# Mutating an antibody Fv against a BrnT family toxin

Target, a BrnT family toxin from Rhodobacterales: MRFSWDEAKREAVLAKHGIDFVDILPMFAGRLLVIPSHRDEPRWLAIGMVDGLEYAVVFTRRGDELRLISARRAKRNERRHYHAHEP

Starting Fv, numbered sequentially along each chain: VH: QVQLVQSGPEVKKPGASVKVSCKASGYTFEDYYLSWVRQAPGQGLEWLGWIFPLLGLINYAQKFQGRVTMTTDTSTSTASMELRSLRSDDTAVYYCARQIYLILDEENGDYADFFDPWGQGTLVTVSS VL: DIQMTQSPVSLSASVGDRVTITCRASQSIYKELNWYQQKPGRAPKLLIYYASKLQTGGPSRFSGRGSETEFSLTISSLQPEDFATYYCQQGWSTPYTFGQGTKLEIK

Predicted structure:
């Protein structure tokens, strides 16, 4: 799986949420709950775990790549949904 | 118009396998979950699992774990469900259904999740 | 697994009647409850999602309400085309589960 992002956005997200896109990538190797987010263009909210903590990542698709748009800690209801949809 | 068109009826003997296909049109196939649900004659509805083609994510209902395989072919917008080691109580109409997640309140993280539309169904009969 | 129990199993009613079907969950599912209509020989069709939200284009005589464990579907004035079986379904957790169905017959 290949990832990309805008470097200025990476810096902004790190400043705002304390999360570096590079450090969140392992989330995509584990179990995910993905929710389509209908906007002017297709976007998705991925909910998953890194080091025992739940994160929410907004991404879009660019060719073969997943392009990260934003990352934050998962909200209470997002964590509930994530754990309620385990195999 | 969103459509899910399924393969034709199947008659199988116990111990065999069956593969049911579901061809999607009218939407971007890989962007949505697709679920399989069955209905035994005169009975209610039973969910078998979902697949999310974009990322290859799969969730099988525990009851079917080990007997069911769900796959997709994004080049043909086709989902397939294979059920192995068939028994007579697997006789049912098998439906594919597009699964919609809808964001209701981003601030609270409230989402709705439902099936729309459904395929026309595929009767699978298992008899000796 | 969350068990969904519908009541009644079947009922007969006349055109113009107000009909209410109930659905009970074995644990709280907040408002993550959907209603489907299924006519004989046909696939189920979404009517209501998130307990009370009518699917786009659905007849306004259908309404849903409830939260947590107790839910209902009401038809305010029964029409001949409403002859069908109705299923509730929880979307709270996998495996998704359905009520056993309520068969509505028109007198």
């Amino acid at each position: 799986m290949r990832f990309s992002w805008d470097e200025a956005k990476r810096e902004a997200v790190l400043a705002k949420h304390g999360i570096d896109f590079v450090d969140i990538l392992p989330m995509f190797a584990g179990r995910l709950l993905v929710i389509p987010s209908h906007r002017d263009e297709p976007r998705w909210l991925a909910i998953g775990m890194v080091d025992g903590l739940e994160y929410a990542v907004v991404f879009t698709r660019r060719g073969d790549e997943l392009r990260l748009i934003s990352a934050r800690r998962a909200k209470r209801n997002e964590r509930r949904h994530y754990h309620a949809h385990e195999p | 118009q969103v459509q899910l068109v399924q393969s034709g009826p199947e008659v199988k003997k116990p111990g065999a396998s069956v593969k049911v296909s579901c061809k999607a049109s009218g939407y971007t196939f890989e962007d949505y979950y697709l679920s399989w649900v069955r209905q035994a004659p005169g009975q209610g509805l039973e969910w078998l699992g979902w697949i999310f083609p974009l990322l290859g994510l799969i969730n099988y209902a525990q009851k079917f774990q080990g007997r069911v395989t769900m796959t997709t072919d994004t080049s043909t917008s086709t989902a397939s469900m294979e059920l192995r080691s068939l028994r007579s109580d697997d006789t049912a109409v098998y439906y594919c259904a597009r699964q919609i997640y809808l964001i209701l309140d981003e601030e609270n993280g409230d989402y709705a999740d439902f099936f729309d539309p459904w395929g026309q169904g595929t009767l699978v009969t298992v008899s000796s | 697994d969350i068990q969904m129990t519908q009541s009644p199993v079947s009922l007969s009613a006349s055109v113009g009647d107000r009909v209410t079907i109930t659905c009970r969950a074995s644990q709280s599912i907040y408002k993550e409850l959907n209603w489907y209509q299924q006519k004989p020989g046909r696939a189920p069709k979404l009517l209501i999602y998130y307990a009370s939200k009518l699917q786009t284009g659905g007849p306004s005589r259908f309404s849903g309400r409830g939260s947590e464990t107790e839910f209902s579907l009401t038809i305010s004035s029964l029409q001949p085309e409403d002859f069908a079986t109705y299923y509730c379904q929880q979307g709270w957790s996998t495996p998704y589960t359905f009520g056993q169905g309520t068969k509505l017959e028109i007198k």

All structures here are computed, and the binding effects estimated from them have not been tested by experiment.

## Step 1

Predicted affinity after heavy-chain Y33L and N108H: sharply reduced. In the starting design, Y33 rests against target V34 and hydrogen-bonds to its backbone, while the backbone of N108 bonds to target N77. Leucine has no hydroxyl to replace the tyrosine's, but the variant cannot be placed reliably on the target, so the cause is uncertain. The starting design remains the current lead.

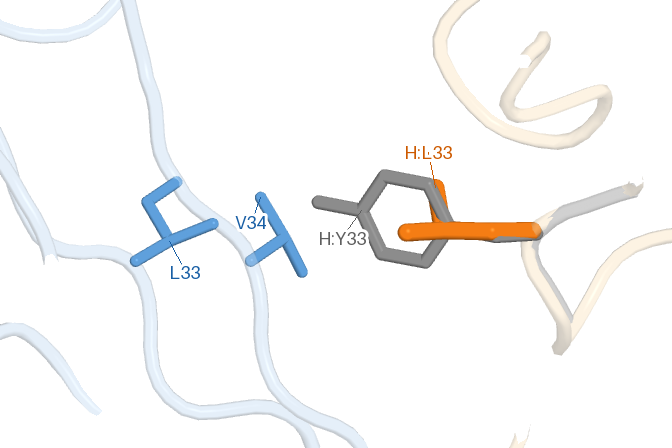
Heavy-chain Y33L is overlaid on the earlier pose, with the old side chain gray, the new one orange and target L33 and V34 blue. Dashes in these pictures mark polar contacts in a single prediction; the discussion ignores those that don't recur across predictions.

## Step 2

Set against the current lead, the variant with heavy-chain D113E and light-chain S93T is inferior in modelled binding. E113 keeps the hydrogen bond to target H85, and T93 adds one to the backbone of target A84. Elsewhere, light-chain E32 loses its salt bridge to target R80, and light-chain Y96 its packing against H85. These conservative mutations may unsettle their neighbours, and both are dropped.

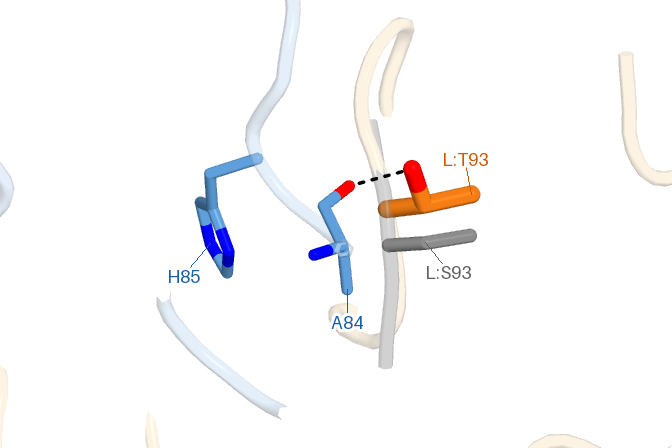
Light-chain S93T is shown with target A84 and H85.

## Step 3

The heavy-chain Y101T and D110N mutant is expected to bind about as well as the current lead. Both CDR-H3 positions keep their roles: threonine still meets target I35 and P36, and asparagine hydrogen-bonds to target N77 without needing a charge. Neither mutation is kept.

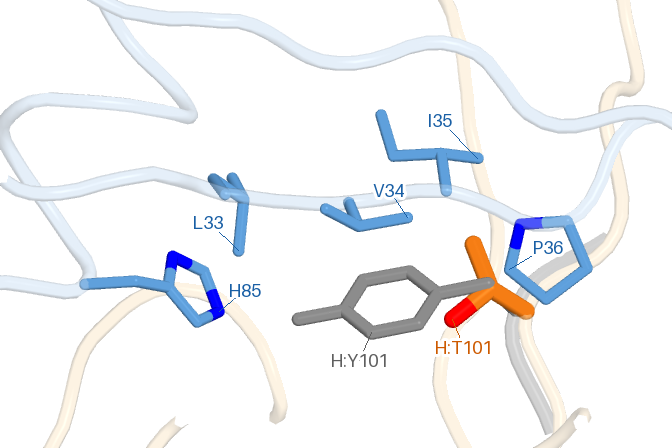
Heavy-chain Y101T appears with target I35, P36 and H85.

## Step 4

With heavy-chain N59K and light-chain T94M, predicted binding weakens greatly. N59 originally hydrogen-bonds to the backbone of target H85, and T94 to that of target A84 and E86. Longer side chains may not fit this close approach, but the modelled complex is too uncertain to show it. Both are dropped.

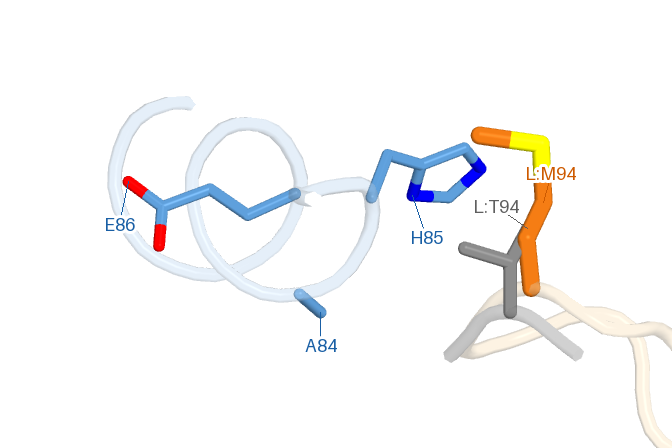
Light-chain T94M is shown with target A84, H85 and E86.

## Step 5

Change: heavy-chain D31Y and light-chain E32N. Computed hold on the target: much tighter. In CDR-H1, D31 touches only target W44, whereas Y31 covers target P42 as well, and an aromatic ring plausibly suits this nonpolar patch.

N32 gives up the salt bridge to target R80 and the hydrogen bond to target H81. However, light-chain Y30 now contacts and hydrogen-bonds to R80, and light-chain W92 reaches H81. Either mutation could drive the gain, and the pair becomes the current lead.

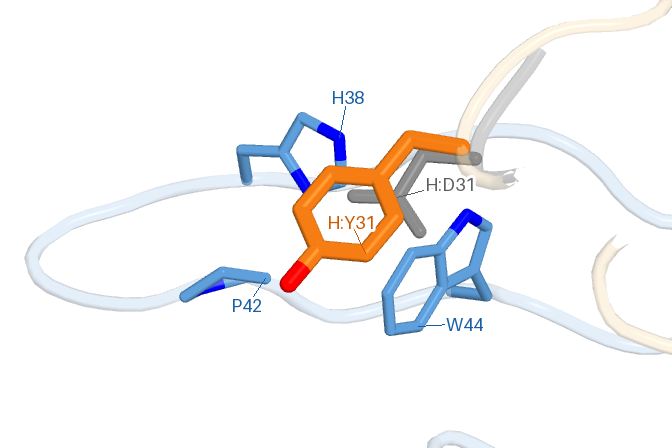
Heavy-chain D31Y appears with target H38, P42 and W44.

## Step 6

For the heavy-chain Y111F and D113N variant, predicted affinity rises relative to the current lead. Without the hydroxyl, F111 loses a hydrogen bond to target E78, but keeps touching target I35 and E78 and adds I47 and H81. This site between strand and helix seems to prefer a nonpolar ring. Position 113 only grazes target H85, before and after. Both mutations are carried forward.

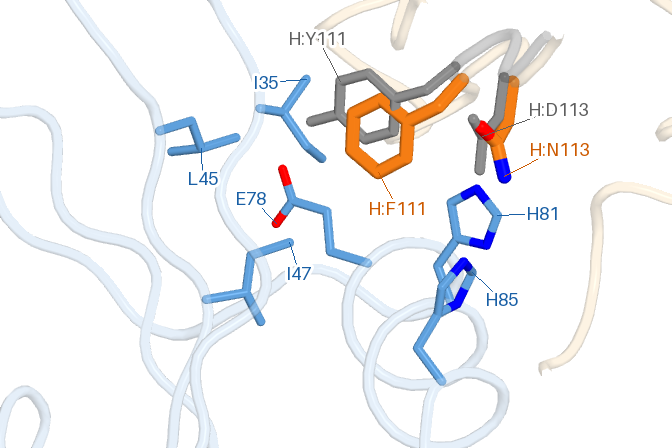
Heavy-chain Y111F and D113N are shown with target I35, I47, E78, H81 and H85.

## Step 7

Modelled affinity after heavy-chain Y33L and N108Y: greatly reduced. Y108 still bonds to target N77 through its backbone. L33 loses the hydrogen bond to the backbone of target V34 and most of the tyrosine's packing. As step 1 also contains Y33L, that mutation is the likelier cause. The lead is unchanged.

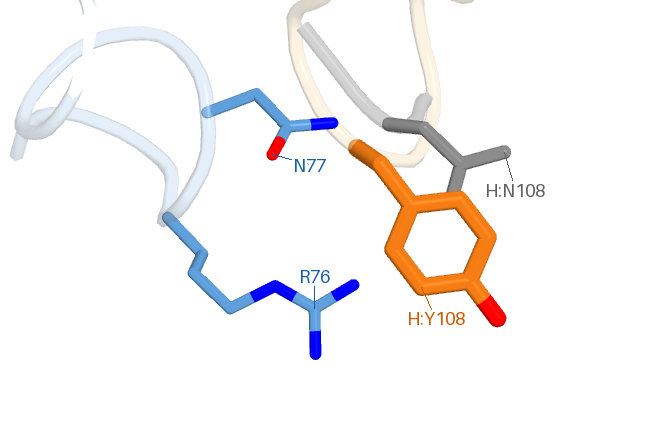
Heavy-chain N108Y appears with target R76 and N77.

## Step 8

Compared with the current lead, the heavy-chain Y101T and F111N variant is far inferior in predicted binding. N111 loses contact with target I47 and E78 and puts a polar amide beside target I35. T101 loses the tyrosine's contacts with target L33 and H81 and its hydrogen bond to target H85. Step 3 tolerates Y101T, which points toward F111N, although Y101 has more to lose in this lead. Neither is kept.

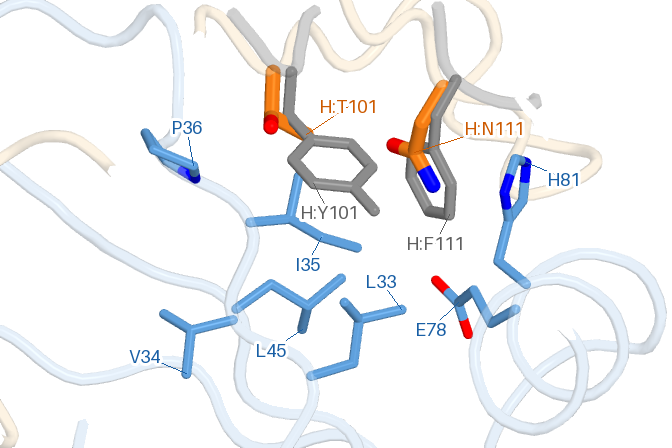
Heavy-chain Y101T and F111N are shown with target L33, I35, P36, E78 and H81.

## Step 9

The mutant with heavy-chain L104I and light-chain G91S is expected to bind more avidly than the current lead. Position 104 has no lasting target contact in either form, and position 91 only skims the target. Elsewhere, heavy-chain L55 gains target F59, heavy-chain N59 regains its bond to the backbone of target H85, and heavy-chain D110 switches its hydrogen bond from target N77 to H81. The benefit may therefore be indirect, through loop shape. Both mutations join the lead.

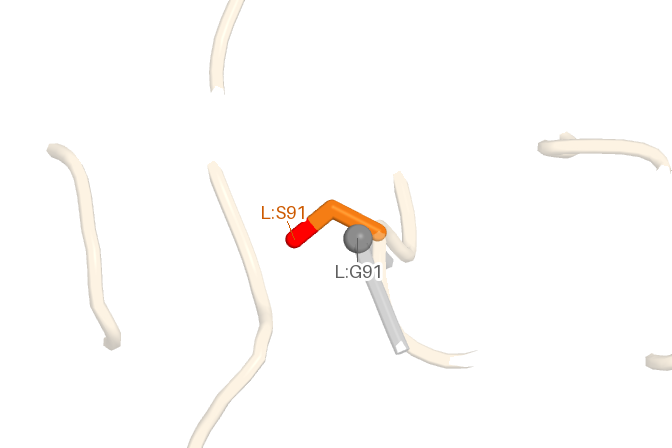
Light-chain G91S is shown with no target residue near enough to draw.

## Step 10

With heavy-chain L54V and F111M, computed binding weakens sharply. In CDR-H2, the shorter V54 still touches target W44 but no longer packs against target F59 or R61. M111 gains target E78 but loses target L33 and I47. Both replacements are hydrophobic, so reach and shape probably matter too. Both are dropped.

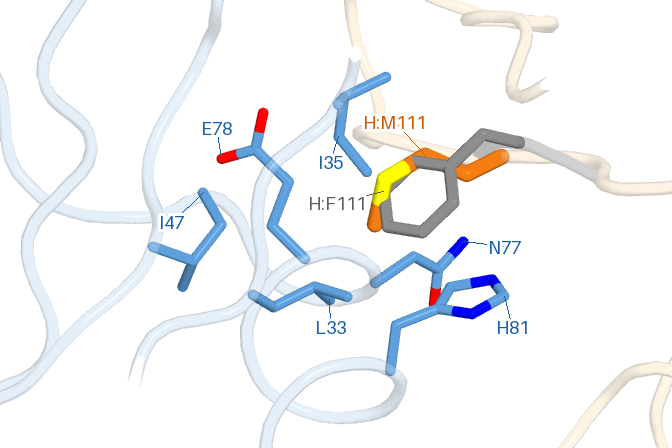
Heavy-chain F111M appears with target L33, I35, I47, E78 and H81.

## Step 11

Change: heavy-chain N108W and G109M. Predicted hold on the target: about the same. W108 keeps the bond to target N77, which comes from the binder's backbone. M109 trades glycine's backbone bond to target E78 for packing against target K75 and E78, while heavy-chain E106 and E107 lose their backbone bonds to K75. Gains and losses may cancel, and the lead stands.

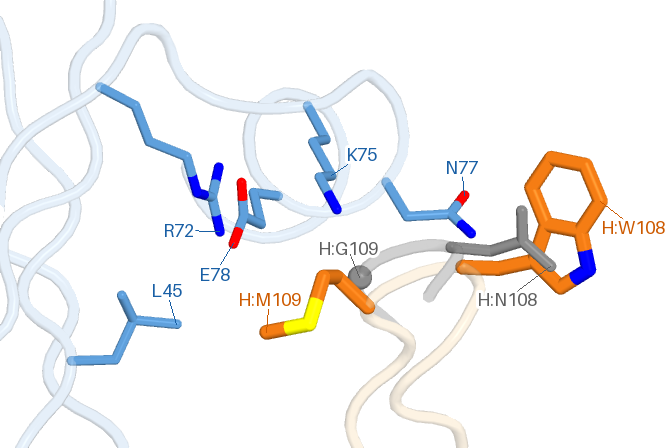
Heavy-chain N108W and G109M are shown with target K75, N77 and E78.

## Step 12

For the variant with heavy-chain N108D and light-chain W92L, modelled affinity falls below the current lead's. D108 still bonds to target N77, and L92 still meets target R80, H81 and A84, so local contacts do not explain the drop. Farther away, heavy-chain L55 and L57 lose target F59 and L32, respectively, which may contribute. Neither mutation is kept.

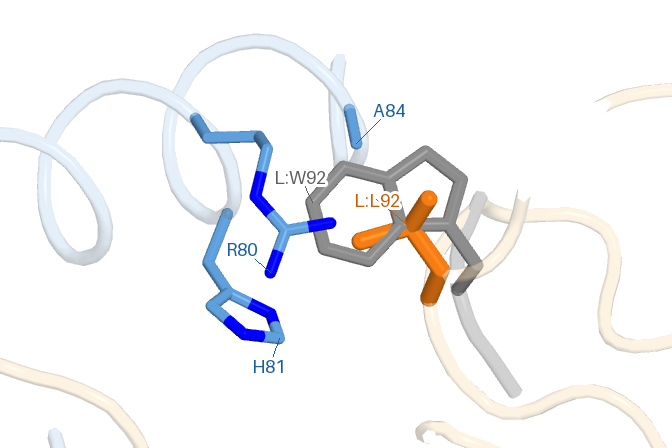
Light-chain W92L appears with target R80, H81 and A84.

## Step 13

The mutant with heavy-chain L55I and light-chain Y30L is predicted to bind much as the current lead does. I55 preserves contact with target F59 and L66, and L30 with target R80. Heavy-chain E106 loses its salt bridge to target R39, which suggests that this charge pair is dispensable. The lead is unchanged.

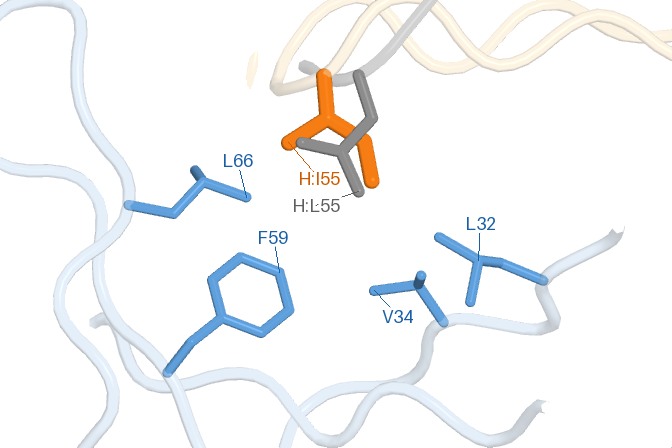
Heavy-chain L55I is shown with target L32, V34, F59 and L66.

## Step 14

With heavy-chain Y31D and F111Y, predicted binding weakens. Both restore starting residues. D31 gives up target P42, while Y111 recovers its hydrogen bond to target E78 but loses target L33, I47 and H81. The bond apparently does not repay the lost packing, though the two effects cannot be separated. The lead keeps Y31 and F111.

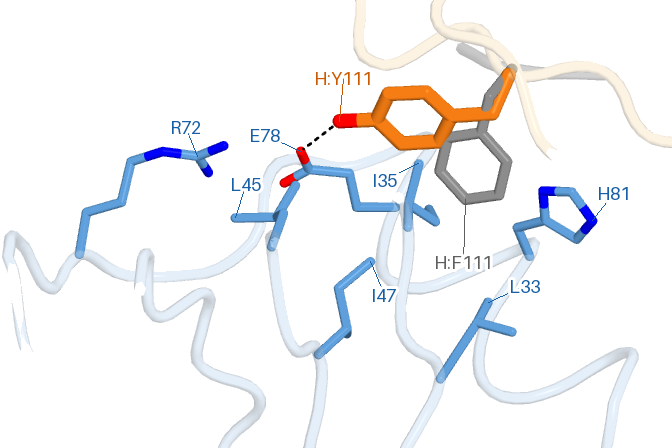
Heavy-chain F111Y appears with target L33, I35, I47, E78 and H81.

## Step 15

Computed affinity after heavy-chain I103T and light-chain W92F: essentially unchanged. T103 leaves target S37 and only brushes target I35 and P36. F92 retains target R80 and A84 but not H81. Beside step 12, this hints that an aromatic ring suits the target helix better than leucine does, although the partner mutations differ. Neither is adopted.

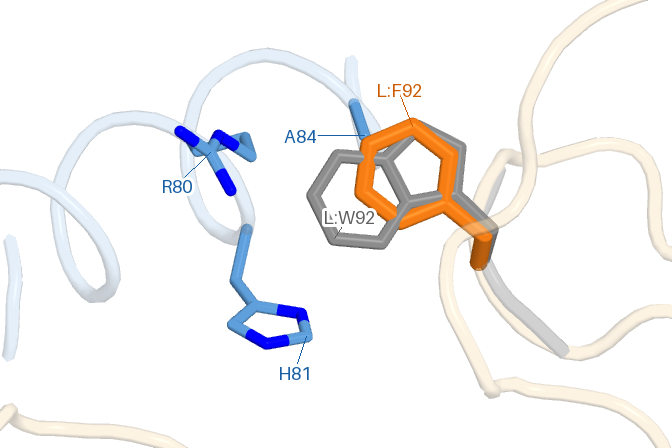
Light-chain W92F is shown with target R80, H81 and A84.

## Step 16

Set against the current lead, the heavy-chain Y31D and Y33S variant is inferior in modelled binding. D31 forms hydrogen bonds to target H38 and W44 but loses target P42. S33, probably too short to reach target V34, makes no lasting contact. The new polar contacts seem not to replace the tyrosines, and both mutations are dropped.

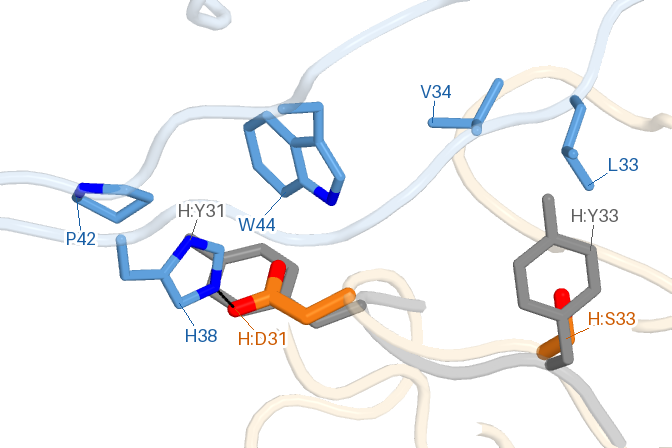
Heavy-chain Y31D and Y33S appear with target V34, H38, P42 and W44.

## Step 17

Change: heavy-chain G109L and light-chain S93G. Expected hold on the target: neither appreciably tighter nor looser. Like methionine in step 11, L109 lies against target K75 and E78 while the loop loses backbone bonds to them. G93 gives up serine's hydrogen bond to target A84 and most of its contact there. Neither is carried forward.

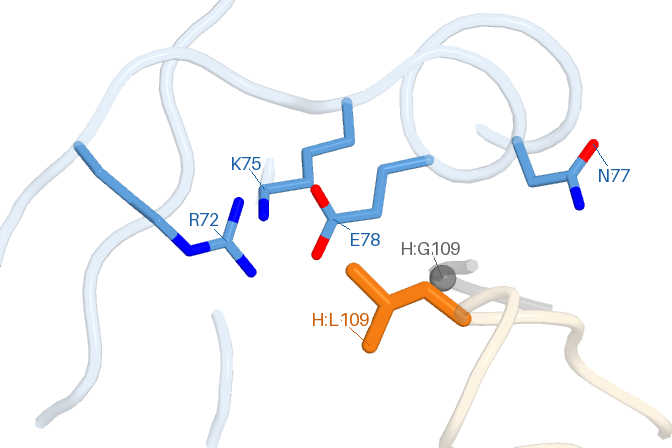
Heavy-chain G109L is shown with target R72, K75, N77 and E78.

## The resulting design

The best design is the lead from step 9, which has a confidently modelled interface and is predicted to bind far better than the start. It carries heavy-chain D31Y, L104I, Y111F and D113N, and light-chain E32N and G91S.

Final sequence: VH: QVQLVQSGPEVKKPGASVKVSCKASGYTFEYYYLSWVRQAPGQGLEWLGWIFPLLGLINYAQKFQGRVTMTTDTSTSTASMELRSLRSDDTAVYYCARQIYLIIDEENGDFANFFDPWGQGTLVTVSS VL: DIQMTQSPVSLSASVGDRVTITCRASQSIYKNLNWYQQKPGRAPKLLIYYASKLQTGGPSRFSGRGSETEFSLTISSLQPEDFATYYCQQSWSTPYTFGQGTKLEIK

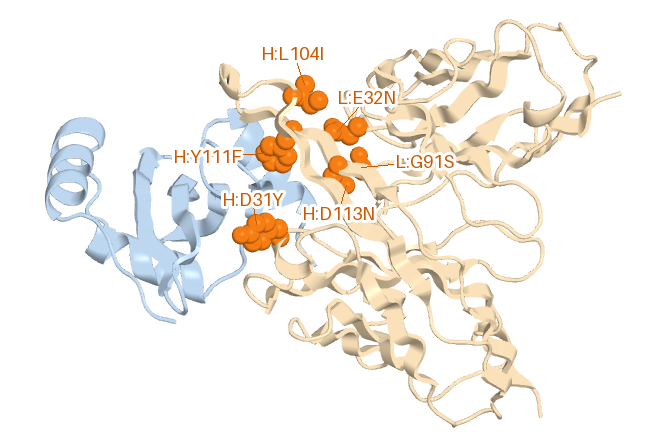
The final complex shows the target in pale blue, the binder in pale orange and the side chains that differ from the start as orange spheres.

## What this target wants

Because the mutations come in pairs, preferences at single positions are inferences. On the heavy chain, the predictions favor well-fitted aromatic and nonpolar side chains: tyrosine at 31 over target P42 and W44, leucine at 54 against target W44, F59 and R61, and phenylalanine at 111 among target L33, I35, I47 and H81.

They also favor keeping hydrogen bonds to the target's backbone, from heavy-chain Y33 to target V34, and from the short polar heavy-chain N59 and light-chain T94 to target A84 through E86. An aromatic residue at light-chain 92 appears to suit the helix around target R80.

Heavy-chain 55, 103 and 109 and light-chain 30 tolerate the replacements tried, and the salt bridges to target R39 and R80 seem optional. The predictions argue against removing the tyrosines at heavy-chain 31 and 33, shortening heavy-chain 54, putting long side chains at heavy-chain 59 and light-chain 94 together, and making heavy-chain 111 polar or flexible.